# Substitutions in a nanobody against sodium channel subunit beta-4

Target, sodium channel subunit beta-4: SNAEVSVGKATDIYAVNGTEILLPCTFSSAFGFEDLHFRWTYNSSDAFKILIEGTVKNEKSDPKVTLKDDDRITLVGSTKEKMNNISIVLRDLEFSDTGKYTCHVKNPKENNLQHHATIFLQVVDRLEE

Starting nanobody: QVQLQESGGGLVQPGGSLRLSCAASGFTLSDWNMYWVRQAPEKGLEWVSTISKESGPTYYKDSVKGRFTVSRDNAKNTLYLQMNSLKPEDAAQYYCAKNRNPADDHVFTFNGPFYRGQGTQVTVSS

Modelled complex:
Amino acid sequence: SNAEVSVGKATDIYAVNGTEILLPCTFSSAFGFEDLHFRWTYNSSDAFKILIEGTVKNEKSDPKVTLKDDDRITLVGSTKEKMNNISIVLRDLEFSDTGKYTCHVKNPKENNLQHHATIFLQVVDRLEE
Amino acid sequence: QVQLQESGGGLVQPGGSLRLSCAASGFTLSDWNMYWVRQAPEKGLEWVSTISKESGPTYYKDSVKGRFTVSRDNAKNTLYLQMNSLKPEDAAQYYCAKNRNPADDHVFTFNGPFYRGQGTQVTVSS
């Protein structure tokens, strides 16, 4: 059993200052989950942060947020019916939001084995062609 | 009265290992997220590792992941950093650190206020 974490194709994301961006994250769980713990962390040259963390009670429930660093962050998606989506939206982007965002999942049914995947976000003035 | 004292640094060859210690007094180590940071010559402070309060998860800078292990011994109120497969780029003064304000404990900013010790020097030479 295992809970693989995926950011899909979004390993490097560019976004325009002042807008919002989806940071995707899904996980798989071959044998289901109960009391799953998730979190997003941020790392840059200036800081390390635990951005958001929470739990998902079981496969019939959506996530419950237990810590959130910044009101600009919203947990989106659903974990019901194997959708297993713990993506976040970060609004009102600032240049200082540039950095590495890592999605972490720990599933107690897998002996608390932890999985993660990382997105690099670059906040820019404008998207280049 | 918060005090942190790092030790265990030294000179090692590339590929060698060191275990750093951080003795804490004036606070209960397990109540706080604890941070290892380092400063190489002519560079600013760089985050290395975080261990969450209580028995929570650990986090590592990408370049040290798989080589360094952060841990703590609550009975001794001491934080550790086991460093394996050391490389020349790991040479630096290493510090353990904690935030001053519990409300900000989940965030560590390099230019913000935090407690740290005097550091312990790690030198890697061929």

Every structure and binding outcome described here was predicted by computation, not measured.

## The CDR3 backbone and its side chains

The first candidate, p.Phe108Asp/p.Thr109Val (numbered sequentially along the chain), was set against its parent, the starting nanobody, and its predicted binding was far inferior. In CDR3, Phe108 had paired its backbone with target Phe48, while Thr109 grazed target Asp46 and Ala47. The candidate had no reliable pose. A new negative charge near target Asp46 may have been unfavorable, but neither substitution could be singled out.

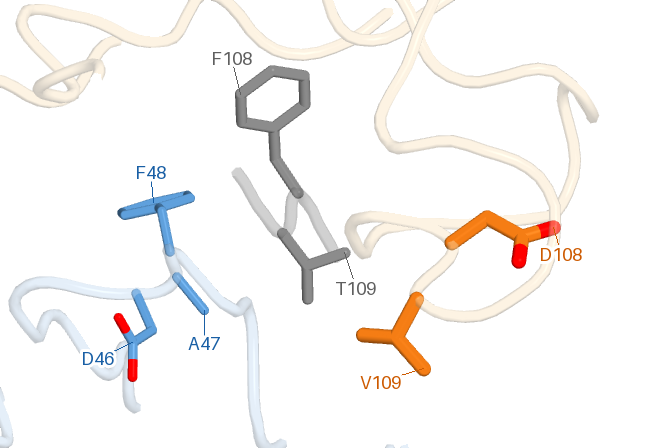
The p.Phe108Asp/p.Thr109Val candidate laid onto the parent's pose, with old side chains gray, new ones orange, and target Asp46, Ala47 and Phe48 blue. Throughout, dashed lines are the polar contacts of just the one model drawn; the text counts only contacts that most of the models share.

Binding was evaluated for p.His106Tyr, which was predicted to hurt it. His106 in CDR3 had formed a backbone hydrogen bond with target Ile50, rested against Ile50, Leu67 and Asp69, and hydrogen-bonded to Asp69. With tyrosine, the complex became uncertain, perhaps because the longer side chain could not reproduce that bond to Asp69.

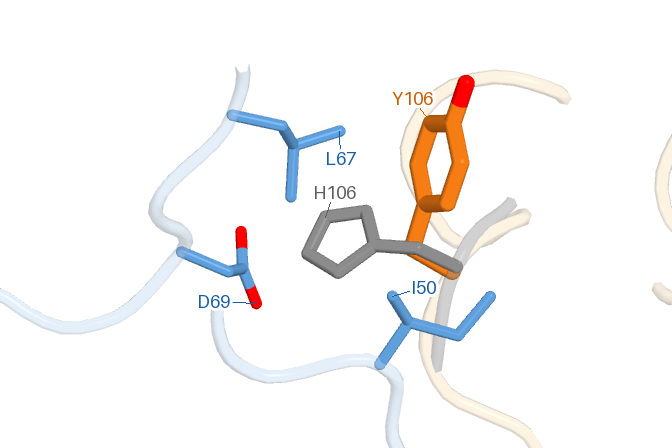
The p.His106Tyr substitution beside target Ile50, Leu67 and Asp69.

For p.His106Asn/p.Phe108Trp, predicted affinity fell steeply relative to the parent. Both positions had paired with the target backbone, at Ile50 and Phe48 respectively, and no dependable pose remained. Either the lost histidine ring or the added tryptophan bulk could have been responsible.

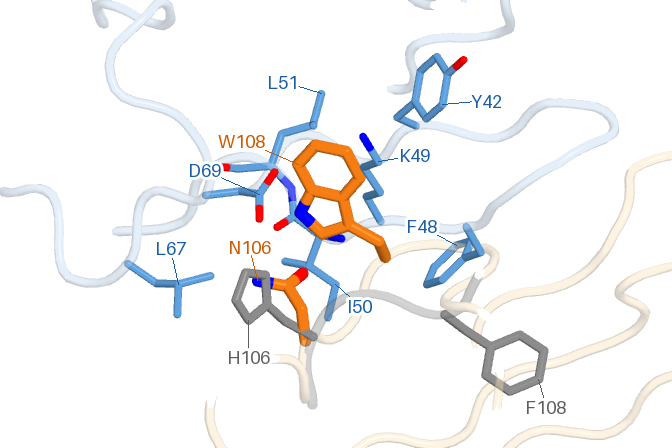
The p.His106Asn/p.Phe108Trp candidate laid onto the parent's pose, near target Phe48, Lys49, Ile50, Leu67 and Asp69.

With p.Val107Tyr, binding was expected to be far poorer. Val107 had lain against target Lys49, between the backbone-paired CDR3 residues 106 and 108. The candidate could not be placed with confidence, suggesting too little room for an aromatic ring.

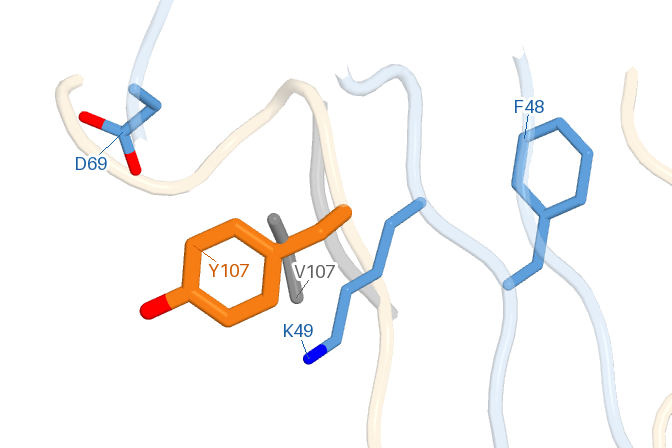
The p.Val107Tyr substitution beside target Phe48, Lys49 and Asp69.

Against the parent, p.His106Gln lost heavily on predicted affinity and gave no trustworthy pose. Glutamine can donate hydrogen bonds but is flexible and lacks a ring. Polarity alone therefore seemed insufficient to replace histidine against target Ile50, Leu67 and Asp69.

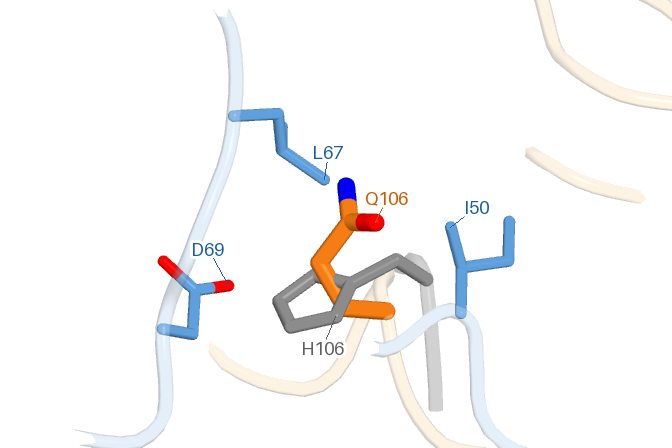
The p.His106Gln substitution beside target Ile50, Leu67 and Asp69.

When p.Val107Thr was set against the parent, its computed binding was inferior. Threonine nearly matches valine in shape, with a hydroxyl replacing a methyl group, yet the pose became uncertain. Valine's packing against target Lys49 did not explain this sensitivity.

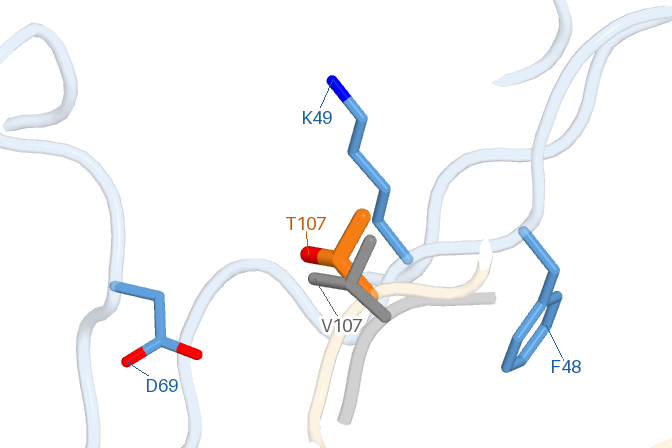
The p.Val107Thr substitution beside target Phe48, Lys49 and Asp69.

Binding was modelled for p.Val107Leu, which hurt it severely and left no credible complex. Leucine is hydrophobic like valine but reaches farther. As with tyrosine, crowding near target Lys49 was a plausible cause, and the starting nanobody remained the parent.

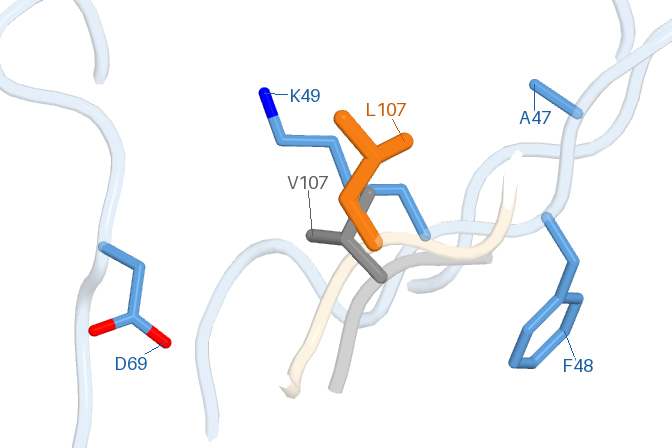
The p.Val107Leu substitution beside target Ala47, Phe48, Lys49 and Asp69.

## The patch around target Phe48 and Ile50

For p.Ser52Leu, predicted affinity rose, and this candidate became the parent. Ser52 in CDR2 had only brushed target Ile50, whereas leucine packed against it. Covering this hydrophobic side chain apparently outweighed losses elsewhere: binder Pro57 and Tyr59 no longer packed against target Arg39, and binder Lys65 lost its hydrogen bond to target His116.

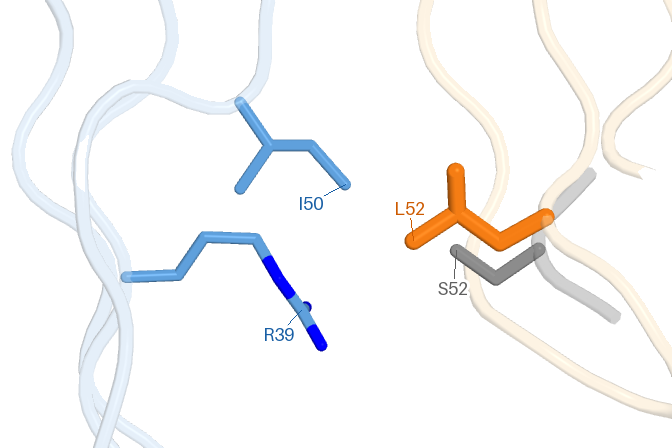
The p.Ser52Leu substitution beside target Arg39 and Ile50.

With p.Asn33Ser/p.Leu52Ala, binding was expected to be much poorer. Asn33 in CDR1 had lightly touched target Ile50, the residue that Leu52 covered. Shortening both left no reliable pose, consistent with a need to cover Ile50, although their separate effects were unknown.

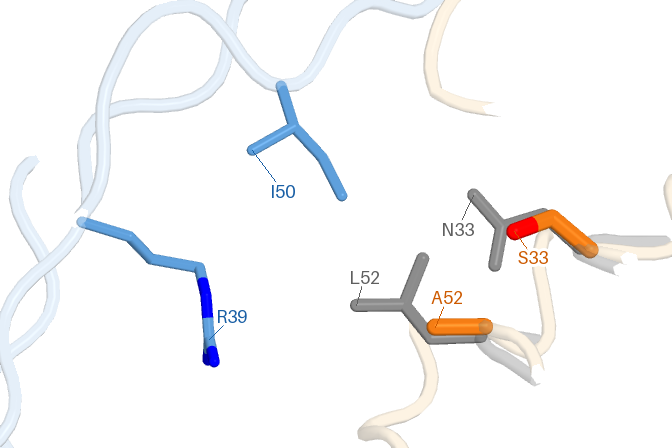
The p.Asn33Ser/p.Leu52Ala substitutions beside target Arg39 and Ile50.

Against the parent, p.Thr50Val lost on predicted affinity. Valine at this CDR2 position met target Phe48 as threonine had, but binder Thr109 stopped packing against target Ala47. Greater hydrophobicity brought no benefit, and the local contacts did not show why the hydroxyl mattered.

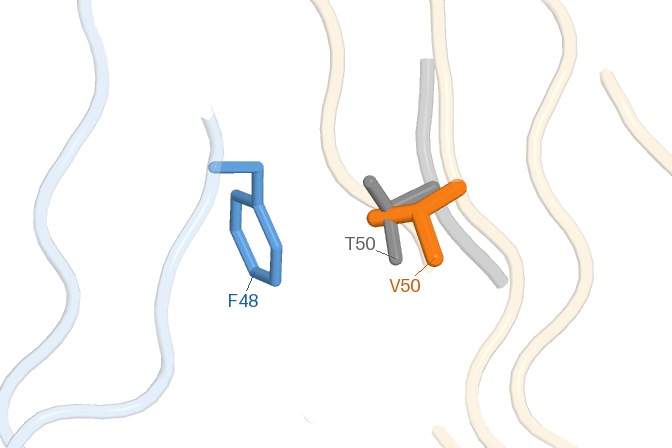
The p.Thr50Val substitution beside target Phe48.

The p.Thr50Trp candidate was compared with the parent, and its predicted binding was far inferior. No convincing complex emerged. Tryptophan probably overfilled the space that the compact threonine had occupied against target Phe48.

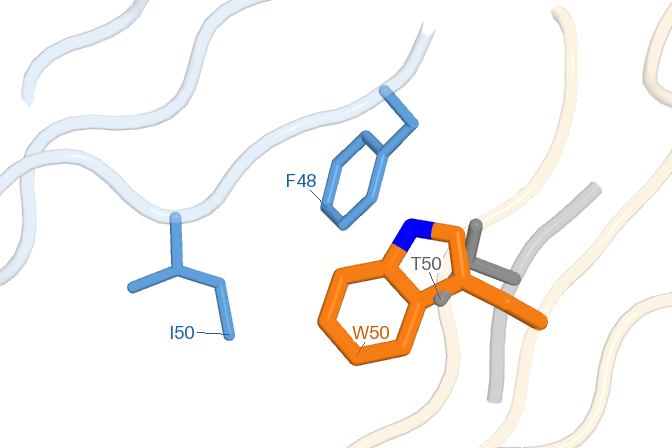
The p.Thr50Trp substitution beside target Phe48 and Ile50.

## CDR2 and CDR3 across the site

Binding was evaluated for p.Pro57Ser/p.Phe110Val, which was predicted to help greatly, and both substitutions were carried forward. In the parent's CDR3, Phe110 had simply rested against target Asp46; valine kept that contact and added a backbone hydrogen bond to it. In CDR2, serine, like proline, only skimmed target Arg39 and Gln114. A smaller residue 110 may have eased backbone pairing, but its contribution was not isolated. The gain came despite binder Lys65 approaching the like-charged target Lys100.

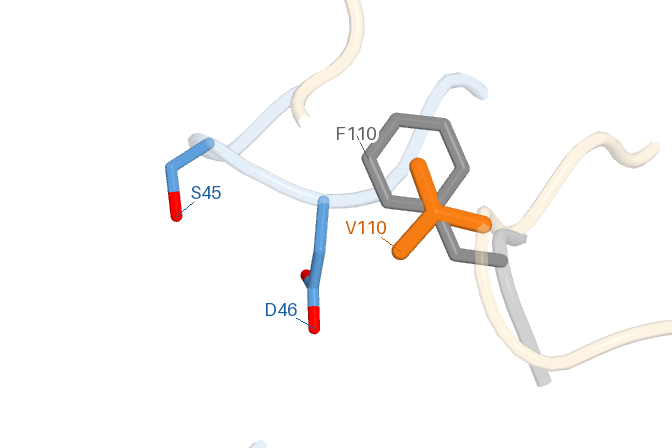
The p.Phe110Val substitution beside target Ser45 and Asp46.

For p.Leu52Arg/p.Thr109Ala, computed affinity fell relative to the new parent. Arg52 still lay against target Ile50 and formed a salt bridge with target Glu53, but it brought positive charge close to target Arg39. Ala109 only grazed target Asp46 and Ala47, where threonine had packed against Ala47. Repulsion, lost packing or both may have outweighed the salt bridge.

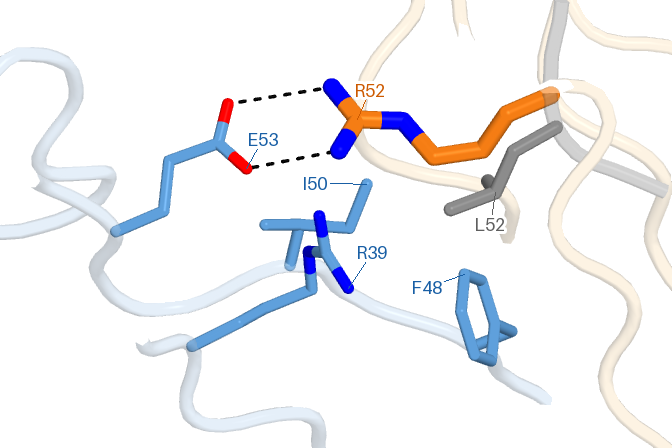
The p.Leu52Arg substitution beside target Arg39, Phe48, Ile50 and Glu53.

With p.His106Trp/p.Thr109Tyr, binding was expected to be poorer. Trp106 preserved histidine's backbone pairing and packing and also reached target Lys68, but lost the hydrogen bond to target Asp69. Tyr109 kept the contact with target Ala47 and added packing and a hydrogen bond to Lys49, while binder Glu46 met target Ser45. These additions did not compensate, possibly because the bond to Asp69 mattered more.

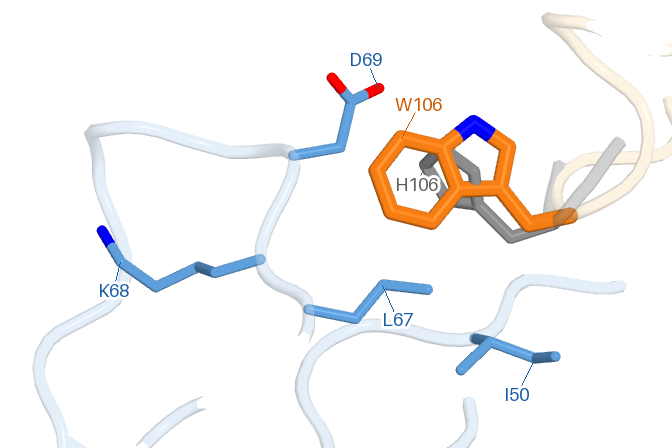
The p.His106Trp substitution beside target Ile50, Leu67, Lys68 and Asp69.

Against the parent, p.Tyr59Ala/p.Val107Pro lost by a wide margin on predicted affinity, and its pose was unresolved. Tyr59 in CDR2 had covered target Thr41 and Phe48, and Val107 had met target Lys49. Alanine removed the aromatic ring, while proline may have distorted the paired CDR3 backbone. Either could have accounted for the loss.

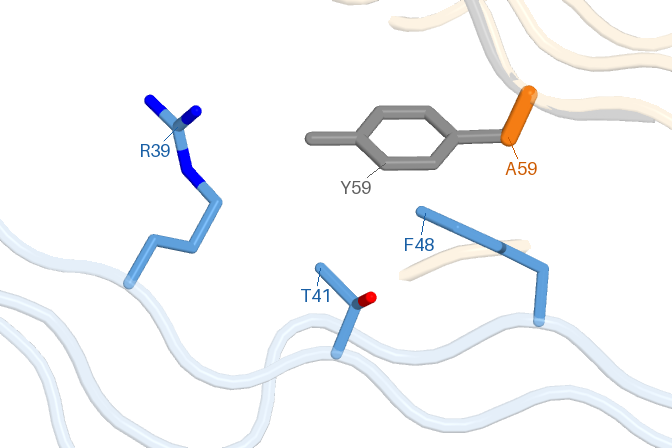
The p.Tyr59Ala substitution laid onto the parent's pose, near target Arg39, Thr41 and Phe48.

When p.Phe108Leu was set against the parent, its predicted binding was about the same, and it was not retained. Both residues paired with target Phe48 through the backbone, which suggested that the aromatic ring was dispensable.

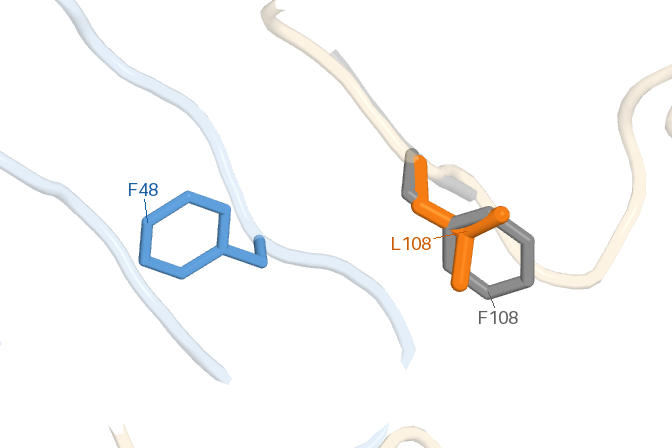
The p.Phe108Leu substitution beside target Phe48.

Binding was modelled for p.Ser55Asp/p.Val107Ser, which helped it, and both substitutions were kept. Ser55 in CDR2 had scarcely reached target Arg39, whereas aspartate formed a salt bridge with it. The small Ser107 maintained valine's contact with target Lys49. Binder Thr109 gained a hydrogen bond to the backbone of target Asp46, binder Asn111 also bonded to Asp46, and binder Lys65 no longer sat close to target Lys100. Charge pairing was a plausible source of the gain, but neither substitution was tested alone.

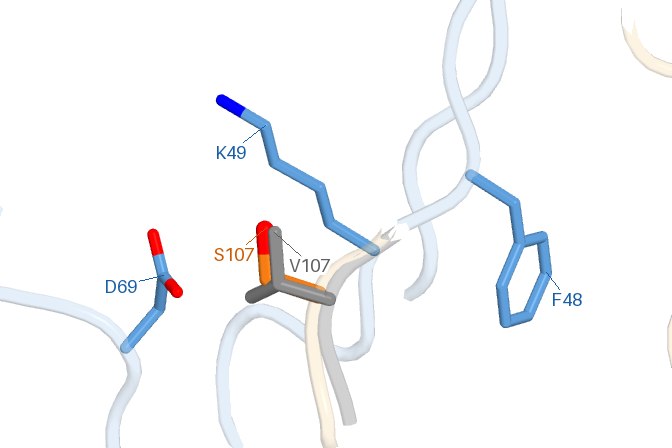
The p.Val107Ser substitution beside target Phe48, Lys49 and Asp69.

## The whole interface

The best design carried p.Ser52Leu/p.Ser55Asp/p.Pro57Ser/p.Val107Ser/p.Phe110Val and was predicted to bind far better than the starting nanobody.

Its sequence: QVQLQESGGGLVQPGGSLRLSCAASGFTLSDWNMYWVRQAPEKGLEWVSTILKEDGSTYYKDSVKGRFTVSRDNAKNTLYLQMNSLKPEDAAQYYCAKNRNPADDHSFTVNGPFYRGQGTQVTVSS

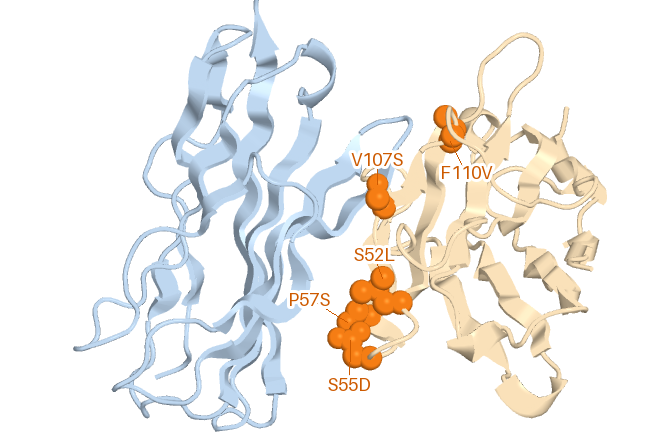
The final complex, with the target pale blue, the binder pale orange and side chains that differ from the start as orange spheres.

The predictions favored a CDR3 whose residues 106, 108 and 110 paired with the backbone of target Ile50, Phe48 and Asp46, respectively. Histidine suited position 106, combining ring packing with a hydrogen bond to target Asp69. Position 108 accepted phenylalanine or leucine, and the best design had compact side chains nearby in Ser107, Thr109 and Val110.

In CDR2, the favored arrangement placed Thr50 and the aromatic Tyr59 against target Phe48, and the hydrophobic Leu52 against target Ile50. Target Arg39 received a salt bridge from Asp55 and hydrogen bonds from Ser57 and Tyr59. Framework Trp47 also met target Phe48, and framework Asp62 paired with target Lys100, although neither was varied.

The predictions disfavored replacing His106, enlarging residues 50 or 107, and even exchanging threonine and valine at either of those positions. On the weaker evidence of paired substitutions, they also argued against alanine or arginine at 52, alanine at 59, proline at 107, and aspartate or tryptophan at 108.